A nanobody against the type III secretion co-chaperone EscE

The starting design is a 118-residue nanobody modelled against a needle protein co-chaperone of the EscE/YscE/SsaE family. All structures and binding effects described here are computed predictions, and none has been measured.

Target sequence: MPQSPRELLEEELKSVVRDIQAIEDQIANDPPDTTGELLRMREIQRTYRGIAASIKQAIALEDSRSIA

Starting nanobody: EVQLVESGGGLVQPGGSLTLSCAASGSTISSYVMAWYRQAPGKKRELVAGIGSLGVAYYMDSVKGRFTISRDNAKNSVYLQMNSLRAEDTAVYYCAAIRPGGGITSYWGQGTLVTVSS

Predicted starting complex, target first:
């Protein structure tokens, strides 16, 4: 059975959220040795957080359409 | 291993448009989060736009409404359409591929220069 658009978005959201948390855990438990590496990790996190926010809005839009 | 090559940069007048391209090789990028970053002289590199594997896009407020990120997985490529360009958009633009589930693993291109000059 093919996954619905909502199910595909939920799976991507879960994956992105796991990556955000994995980066945060690495910073907390085994921080990189240099400021440049830390900045790169935060850049990647910002990208993932932005994508997660957009996916949440896309899911909300799908839910609003299915109510009608 | 993923190699990324940006192209399409150049000199343009304010209000003009450019399309940047990012061609990937070595591996398919269809499952990657892709992003464009830019770095102006003397400034820190900043996120411009990102796009998830399913095509959901995110834009920084400074470019929202003017720039469009897109991906074409069949061509293993990502694009940035830049409209209504301003002097403050002058920067070297970098394409990045971020490996899902791989923590901080990322691949970056060499950059392409965009100059917006009156």
């Amino acid at each position: 059975m093919p996954q619905s658009p909502r199910e595909l978005l939920e799976e991507e959201l879960k994956s992105v959220v796991r990556d955000i948390q994995a980066i945060e855990d690495q910073i907390a438990n085994d921080p990189p040795d240099t400021t440049g590496e830390l900045l790169r990790m935060r850049e990647i996190q910002r990208t993932y957080r932005g994508i997660a926010a957009s996916i949440k809005q896309a899911i909300a839009l799908e839910d609003s359409r299915s109510i009608a | 291993e993923v190699q990324l090559v940006e192209s399409g940069g150049g000199l343009v007048q304010p209000g003009g448009s450019l399309t940047l391209s990012c061609a990937a090789s070595g591996s398919t990028i269809s499952s990657y989060v892709m992003a464009w970053y830019r770095q102006a002289p003397g400034k820190k590199r900043e996120l411009v736009a990102g796009i998830g594997s399913l095509g959901v896009a995110y834009y920084m407020d400074s470019v929202k409404g003017r720039f469009t990120i897109s991906r074409d997985n069949a061509k293993n490529s990502v694009y940035l359409q830049m409209n209504s360009l301003r002097a403050e958009d002058t920067a070297v633009y970098y394409c990045a591929a971020i490996r899902p589930g791989g923590g901080i693993t990322s691949y970056w291109g060499q950059g392409t220069l965009v100059t917006v000059s009156s």

Numbering runs sequentially along each chain, without an antibody scheme.

The nanobody lies across the target's helices. In CDR2, Ser53 hydrogen-bonds to target Glu12, while Leu54, Val56 and Tyr58 cover a surface that includes target Leu9, Ile51 and Ile55. In CDR3, Ile98 and Ile104 meet nonpolar target side chains, and the Gly101 backbone bonds to target Asp19. Val33 of CDR1 rests on target Tyr48, and framework residues Tyr37 and Arg45 engage target Glu43.

What does Gly52Leu + Val56Ile do in CDR2?

Result: A large predicted loss against the starting design. Binder Gly52 originally skims target Glu12 and Ile51, and Val56 rests on target Ser54 and Ile55. The variant cannot be placed reliably. Added bulk may crowd the interface, but the swaps' effects are not separated here.

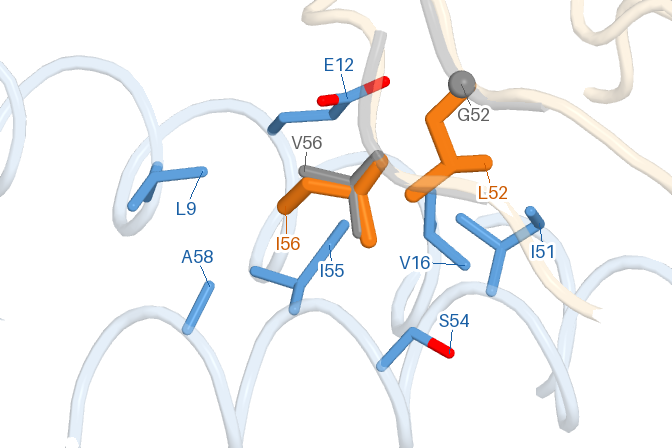
Gly52Leu + Val56Ile on the earlier pose near target Glu12, Ile51 and Ile55, with old side chains gray, new ones orange and target residues blue. In every panel, a dashed line is a polar contact in that particular model; the text goes by what most predictions agree on, which may be fewer bonds.

How does Gly52Met + Leu54Gly fare?

Result: The calculation strongly disfavors it. No dependable pose emerges. The pair puts a long side chain at binder position 52 and removes the leucine that covered target Leu8, Leu9 and Glu12. Either crowding or lost packing could be responsible.

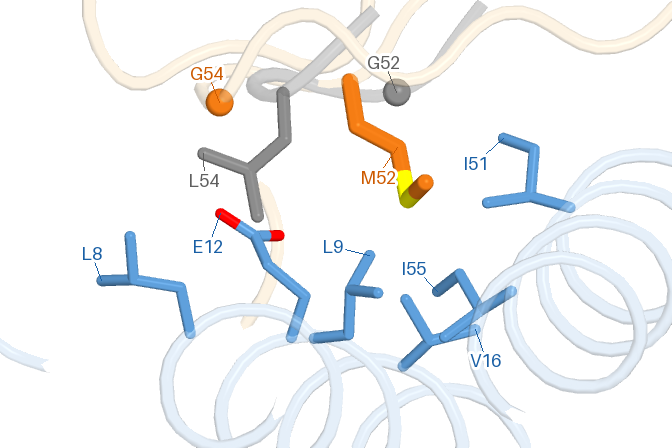
Gly52Met + Leu54Gly beside target Leu8, Leu9, Glu12 and Ile51.

What about Val56Asn + Ser106Thr, in CDR2 and CDR3?

Result: A predicted loss. The polar Asn56 keeps valine's contact with target Ile55 but not with target Ser54. Thr106 grazes target Ile44, where serine also reached Arg40. The framework loses its bonds to target Glu43 and a contact with Arg46, which may outweigh new contacts with target Ile51 and Gln26.

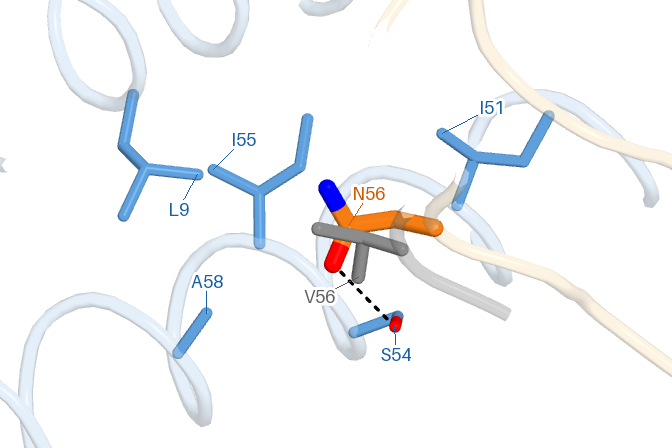
Val56Asn beside target Ser54, Ile55 and Ala58.

What happens with Gly101His + Ser106Tyr in CDR3?

Result: A large predicted loss. Rings replace the glycine whose backbone bonded to target Asp19 and the serine near target Arg40 and Ile44. The loop may not accommodate them, though the pose is too uncertain to show how.

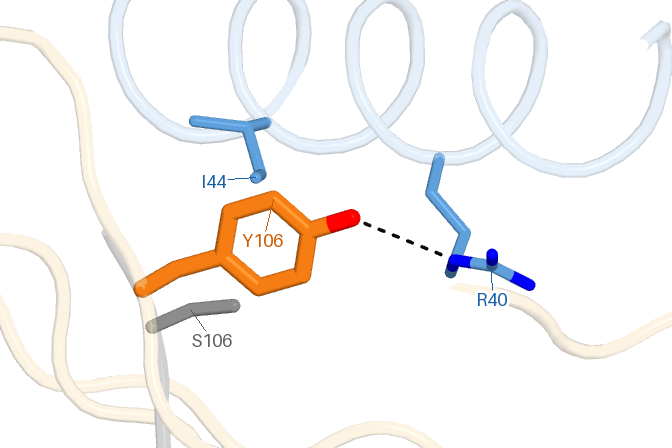
Ser106Tyr beside target Arg40 and Ile44.

How does Ile104Val in CDR3 compare?

Result: It is favored by the calculation and becomes the best design so far, so Val104 is carried forward. Valine sits against target Ile23 and Met41, as isoleucine did. Being one carbon smaller but still branched and nonpolar, it may fit more easily, although the contacts do not explain the gain.

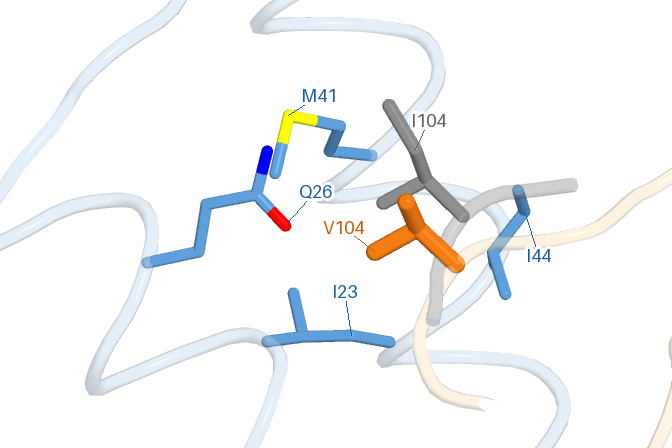
Ile104Val among target Ile23, Gln26, Met41 and Ile44.

What does Pro100Ala do in the same loop?

Result: A predicted loss against the Val104 design. Proline only brushed target Ser15, Asp19 and Tyr48, whereas alanine settles against Asp19, Ile23 and Tyr48. Binder Val104 gains target Ile44, but packing on target Leu9 and Thr47 disappears, as does the backbone bond from binder Arg99 to target Tyr48. Proline's rigid ring may help shape the loop.

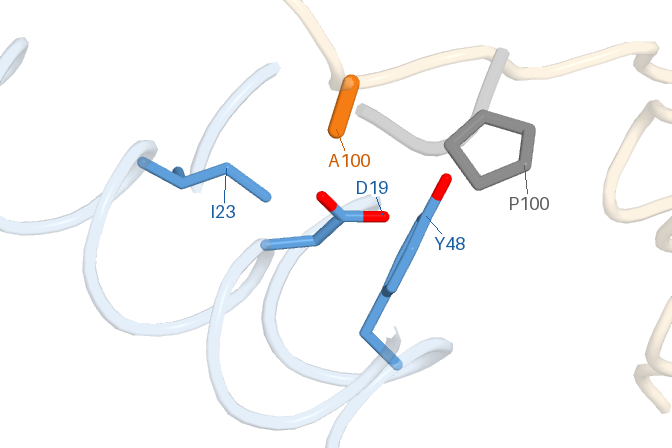
Pro100Ala near target Asp19, Ile23 and Tyr48, with the old binder overlaid on the new pose.

What does Gly52Leu do by itself?

Result: It is strongly disfavored by the calculation. Replacing the glycine beside target Glu12 and Ile51 is enough to leave the binder without a reliable placement. This position probably needs glycine's small size or backbone freedom, so light contact need not mean spare room.

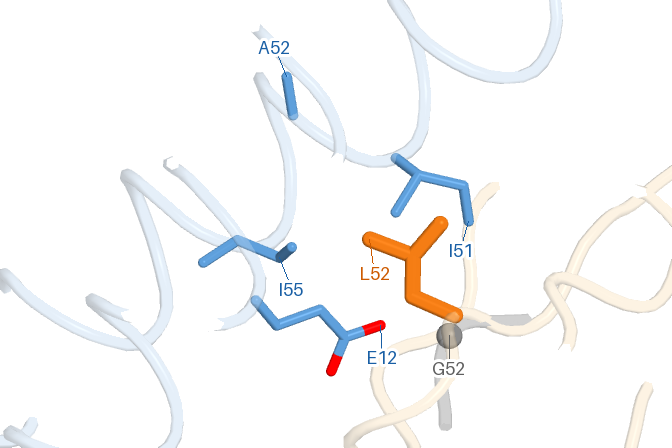
Gly52Leu on the earlier pose beside target Glu12, Ile51 and Ile55.

How does Ser106Glu in CDR3 fare?

Result: A large predicted loss. In the best design so far, Ser106 hydrogen-bonds to target Arg40. Glutamate lies against that arginine and forms a salt bridge, but binder Tyr37 loses its bond to target Glu43, Ser53 a bond to target Glu12, and Ile98 its contact with target Thr47. The charge pair may come at the cost of the wider fit.

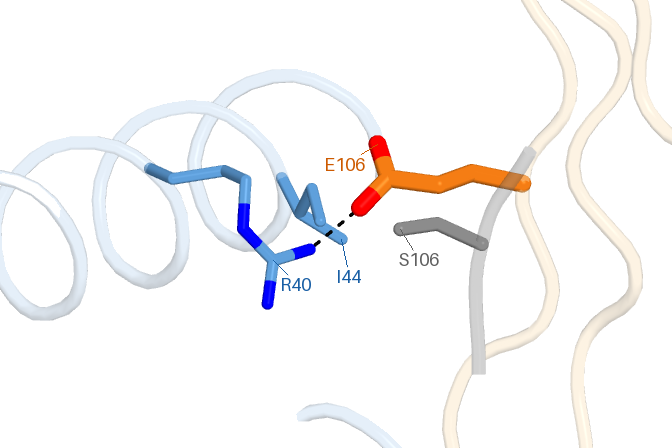
Ser106Glu beside target Arg40 and Ile44.

What follows from Gly102Arg in CDR3?

Result: The calculation disfavors it. The glycine lay at the edge of target Asp19, yet arginine finds no lasting partner despite its opposite charge. The backbone bond from binder Arg99 to target Tyr48 also goes, suggesting a change in loop shape.

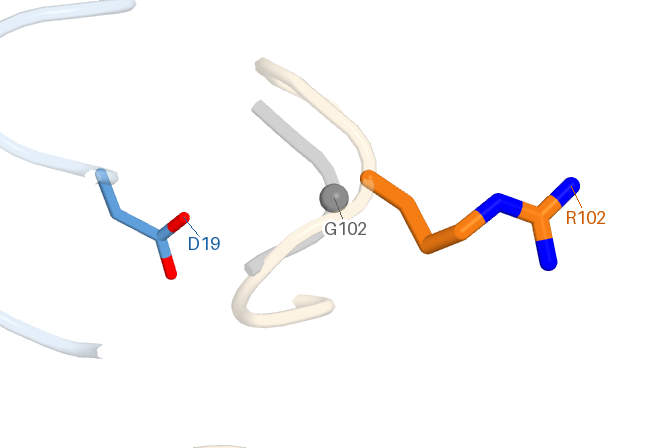
Gly102Arg with target Asp19.

What about Pro100Trp?

Result: A predicted loss. The large ring spreads over target Asp19, Ala22, Ile23 and Gln26, where proline made little contact, and binder Val104 gains target Ile44. However, a bond to target Glu12 and packing on target Leu9 and Thr47 are lost. With alanine also disfavored, proline's backbone constraint seems more useful than added surface.

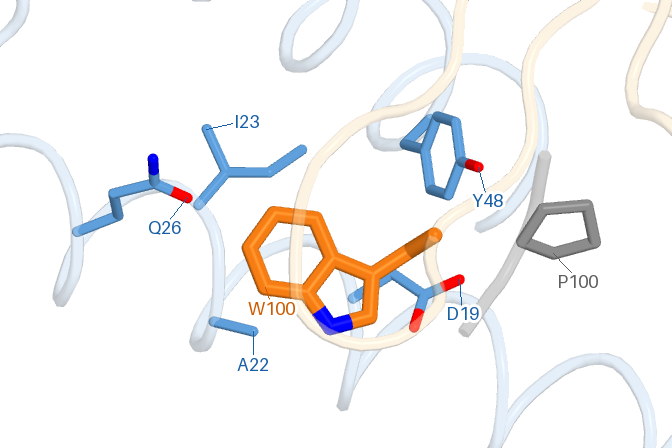
Pro100Trp near target Asp19, Ala22, Ile23 and Gln26, with the old binder overlaid on the new pose.

How does Gly52Leu + Ile98Leu compare?

Result: It is strongly disfavored. Binder Ile98 lay against target Ile44, Thr47 and Tyr48, but the variant has no trustworthy pose for comparison. Gly52Leu alone behaves the same way, so this says little about Leu98.

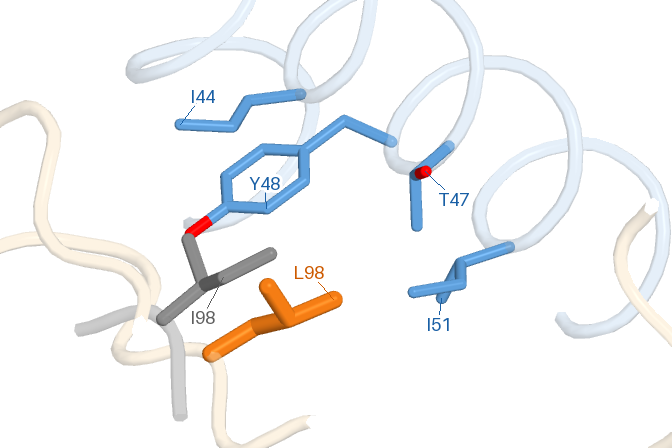
Ile98Leu beside target Ile44, Thr47, Tyr48 and Ile51.

What does Tyr58Phe do in CDR2?

Result: A large predicted loss. Without its hydroxyl, the ring still covers target Gly50 and Ile51 and also reaches target Ser54, while binder Leu54 leaves target Leu9. The hydroxyl appears to matter, but these modest contact changes do not explain why.

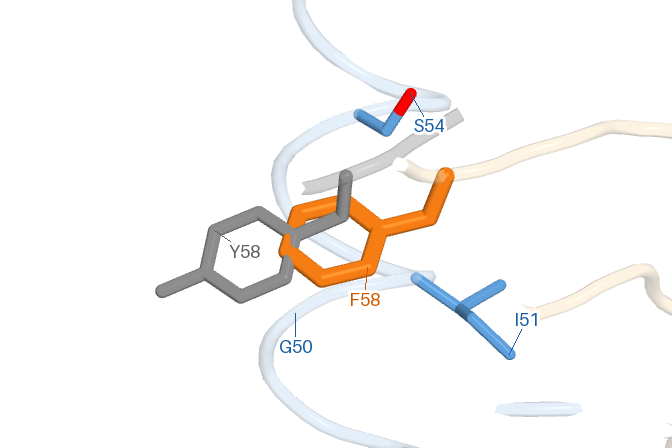
Tyr58Phe against target Gly50, Ile51 and Ser54.

What happens with Gly52Leu + Val56Phe?

Result: The calculation strongly disfavors the pair. Leu52 now presses on target Glu12, Val16 and Ile51, and Phe56 adds target Leu9 and Glu12 to valine's contacts. New backbone bonds reach Glu12, but binder Ser53 loses its bonds to that residue and Tyr37 its bond to target Glu43. The extra bulk seems to displace existing polar contacts.

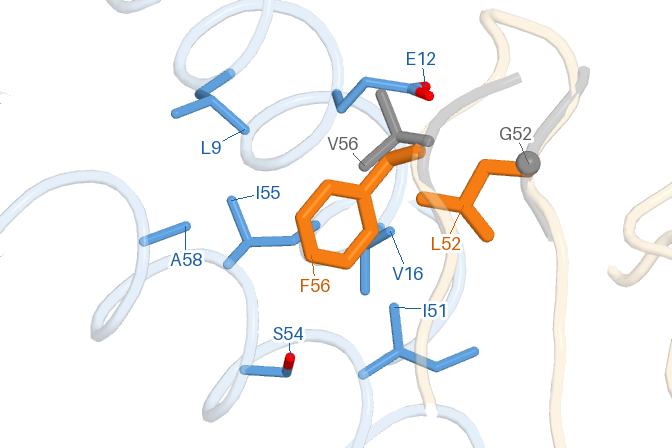
Gly52Leu + Val56Phe near target Leu9, Glu12, Val16 and Ile51, with the old binder overlaid on the new pose.

How does Leu54Ser + Ile98Leu fare?

Result: A large predicted gain, and both swaps join Val104 in the best design so far. Binder Ser54 gives up leucine's packing on target Leu8 and Leu9, keeps the backbone bond to target Glu12 and adds a side-chain bond to it. Leu98 meets target Ile44, Thr47 and Tyr48, as isoleucine did. A hydroxyl suits a carboxylate, and leucine's branching may fit its patch better, but neither swap can be credited alone.

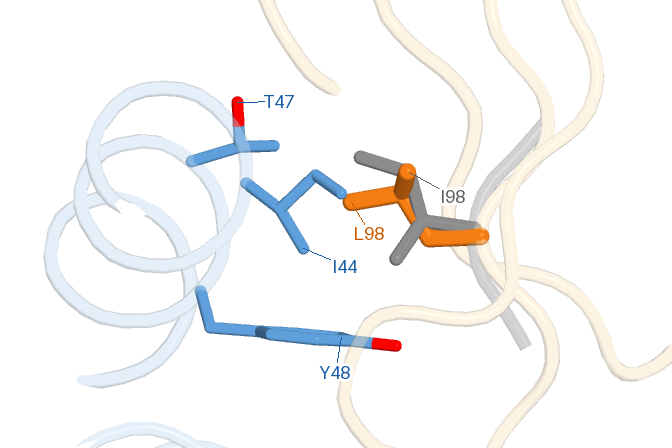
Ile98Leu against target Ile44, Thr47 and Tyr48.

What about Val33Tyr + Val104Tyr, in CDR1 and CDR3?

Result: A large predicted loss against the updated design. Tyr33 keeps target Tyr48, adds Glu12, Val16 and Ile51, and bonds to Ser15. Tyr104 keeps target Ile23 and Met41, adds Ile44 and bonds to Glu37. The backbone bond to target Tyr48 passes from binder Arg99 to Gly103. These richer contacts do not explain the loss, though the rings may strain the fit.

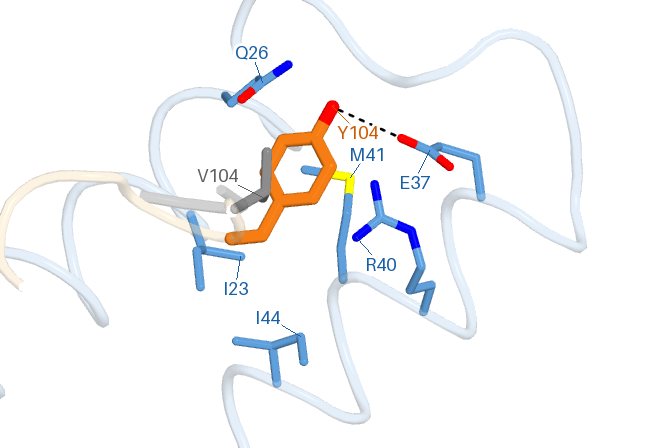
Val104Tyr among target Ile23, Glu37, Met41 and Ile44.

What follows from Tyr58Phe + Gly101Arg?

Result: It is strongly disfavored by the calculation. Phe58 stays on target Gly50 and Ile51. Arg101 only skims target Asp19, and the backbone bonds to that aspartate from binder positions 101 and 103 vanish. Tyr58Phe was already costly alone, so arginine's share is uncertain.

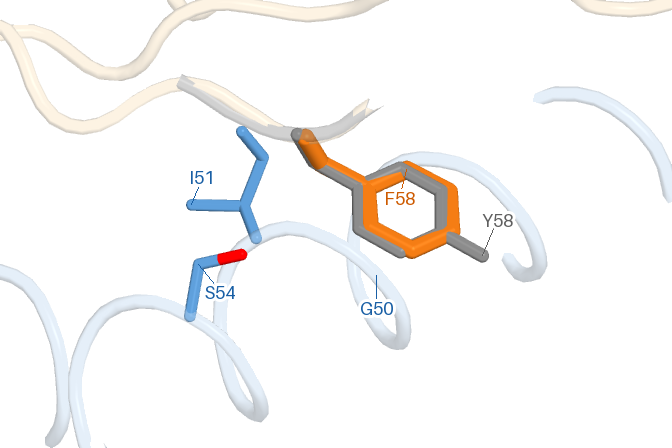
Tyr58Phe beside target Gly50, Ile51 and Ser54.

How does Gly102Tyr compare?

Result: A large predicted loss. In the best design so far, the Gly102 backbone bonds to target Asp19; tyrosine instead leans on target Gln26. Binder Leu98 and Pro100 gain contacts, but Gly101, Arg99 and Tyr37 lose their bonds to target Asp19, Tyr48 and Glu43, respectively. Glycine probably lets the loop curl around the aspartate.

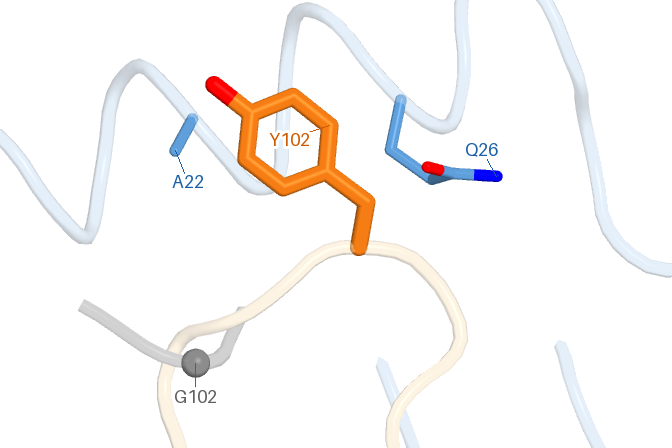
Gly102Tyr near target Ala22 and Gln26, with the old binder overlaid on the new pose.

What does Ser53Tyr do in CDR2?

Result: The calculation strongly disfavors it. Tyrosine keeps the backbone bond to target Glu12 and bonds to target Ser15, but replaces serine's side-chain bond to Glu12 with packing. Binder Arg99 also loses its bond to target Tyr48. A hydroxyl close to the backbone seems better placed for this glutamate.

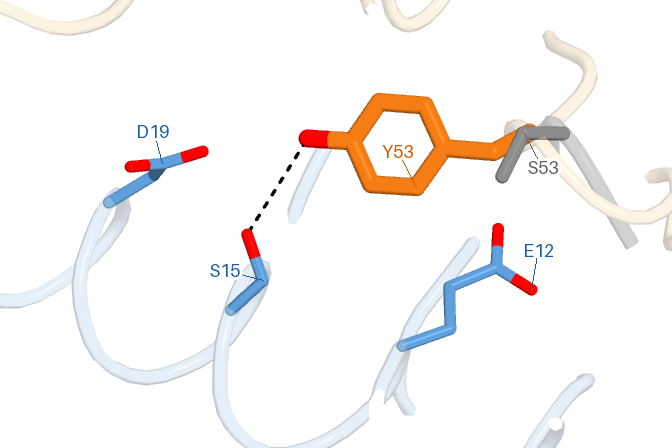
Ser53Tyr beside target Glu12, Ser15 and Asp19.

The best design overall carries Leu54Ser + Ile98Leu + Ile104Val. It shows a large predicted gain over the start, and its interface is modelled with confidence.

Final nanobody: EVQLVESGGGLVQPGGSLTLSCAASGSTISSYVMAWYRQAPGKKRELVAGIGSSGVAYYMDSVKGRFTISRDNAKNSVYLQMNSLRAEDTAVYYCAALRPGGGVTSYWGQGTLVTVSS

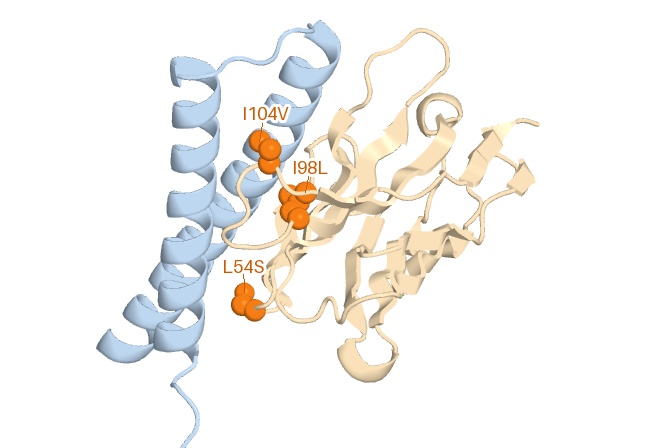
The final complex, with the target pale blue, the binder pale orange and the side chains of Leu54Ser + Ile98Leu + Ile104Val as orange spheres.

What does this target want from a binder?

The predictions favor small hydrogen-bond donors at two acidic sites: binder Ser53 and Ser54 at target Glu12, and the backbone of binder Gly101 to Gly103 at target Asp19. They favor moderate nonpolar side chains nearby, with Leu98 on target Ile44, Thr47 and Tyr48, and Val104 on target Ile23 and Met41. Binder Ser54 and Leu98 are supported only as a pair.

They also favor keeping binder Gly52, Tyr58 and Pro100, and the preferred design retains Val33, Val56 and the framework bonds from Tyr37 and Arg45 to target Glu43. They disfavor bulk at position 52, large side chains in the CDR3 glycine run and glutamate at 106. An added ring or salt bridge is best judged by its predicted effect on the whole interface, because new local contacts here often come with lost hydrogen bonds elsewhere.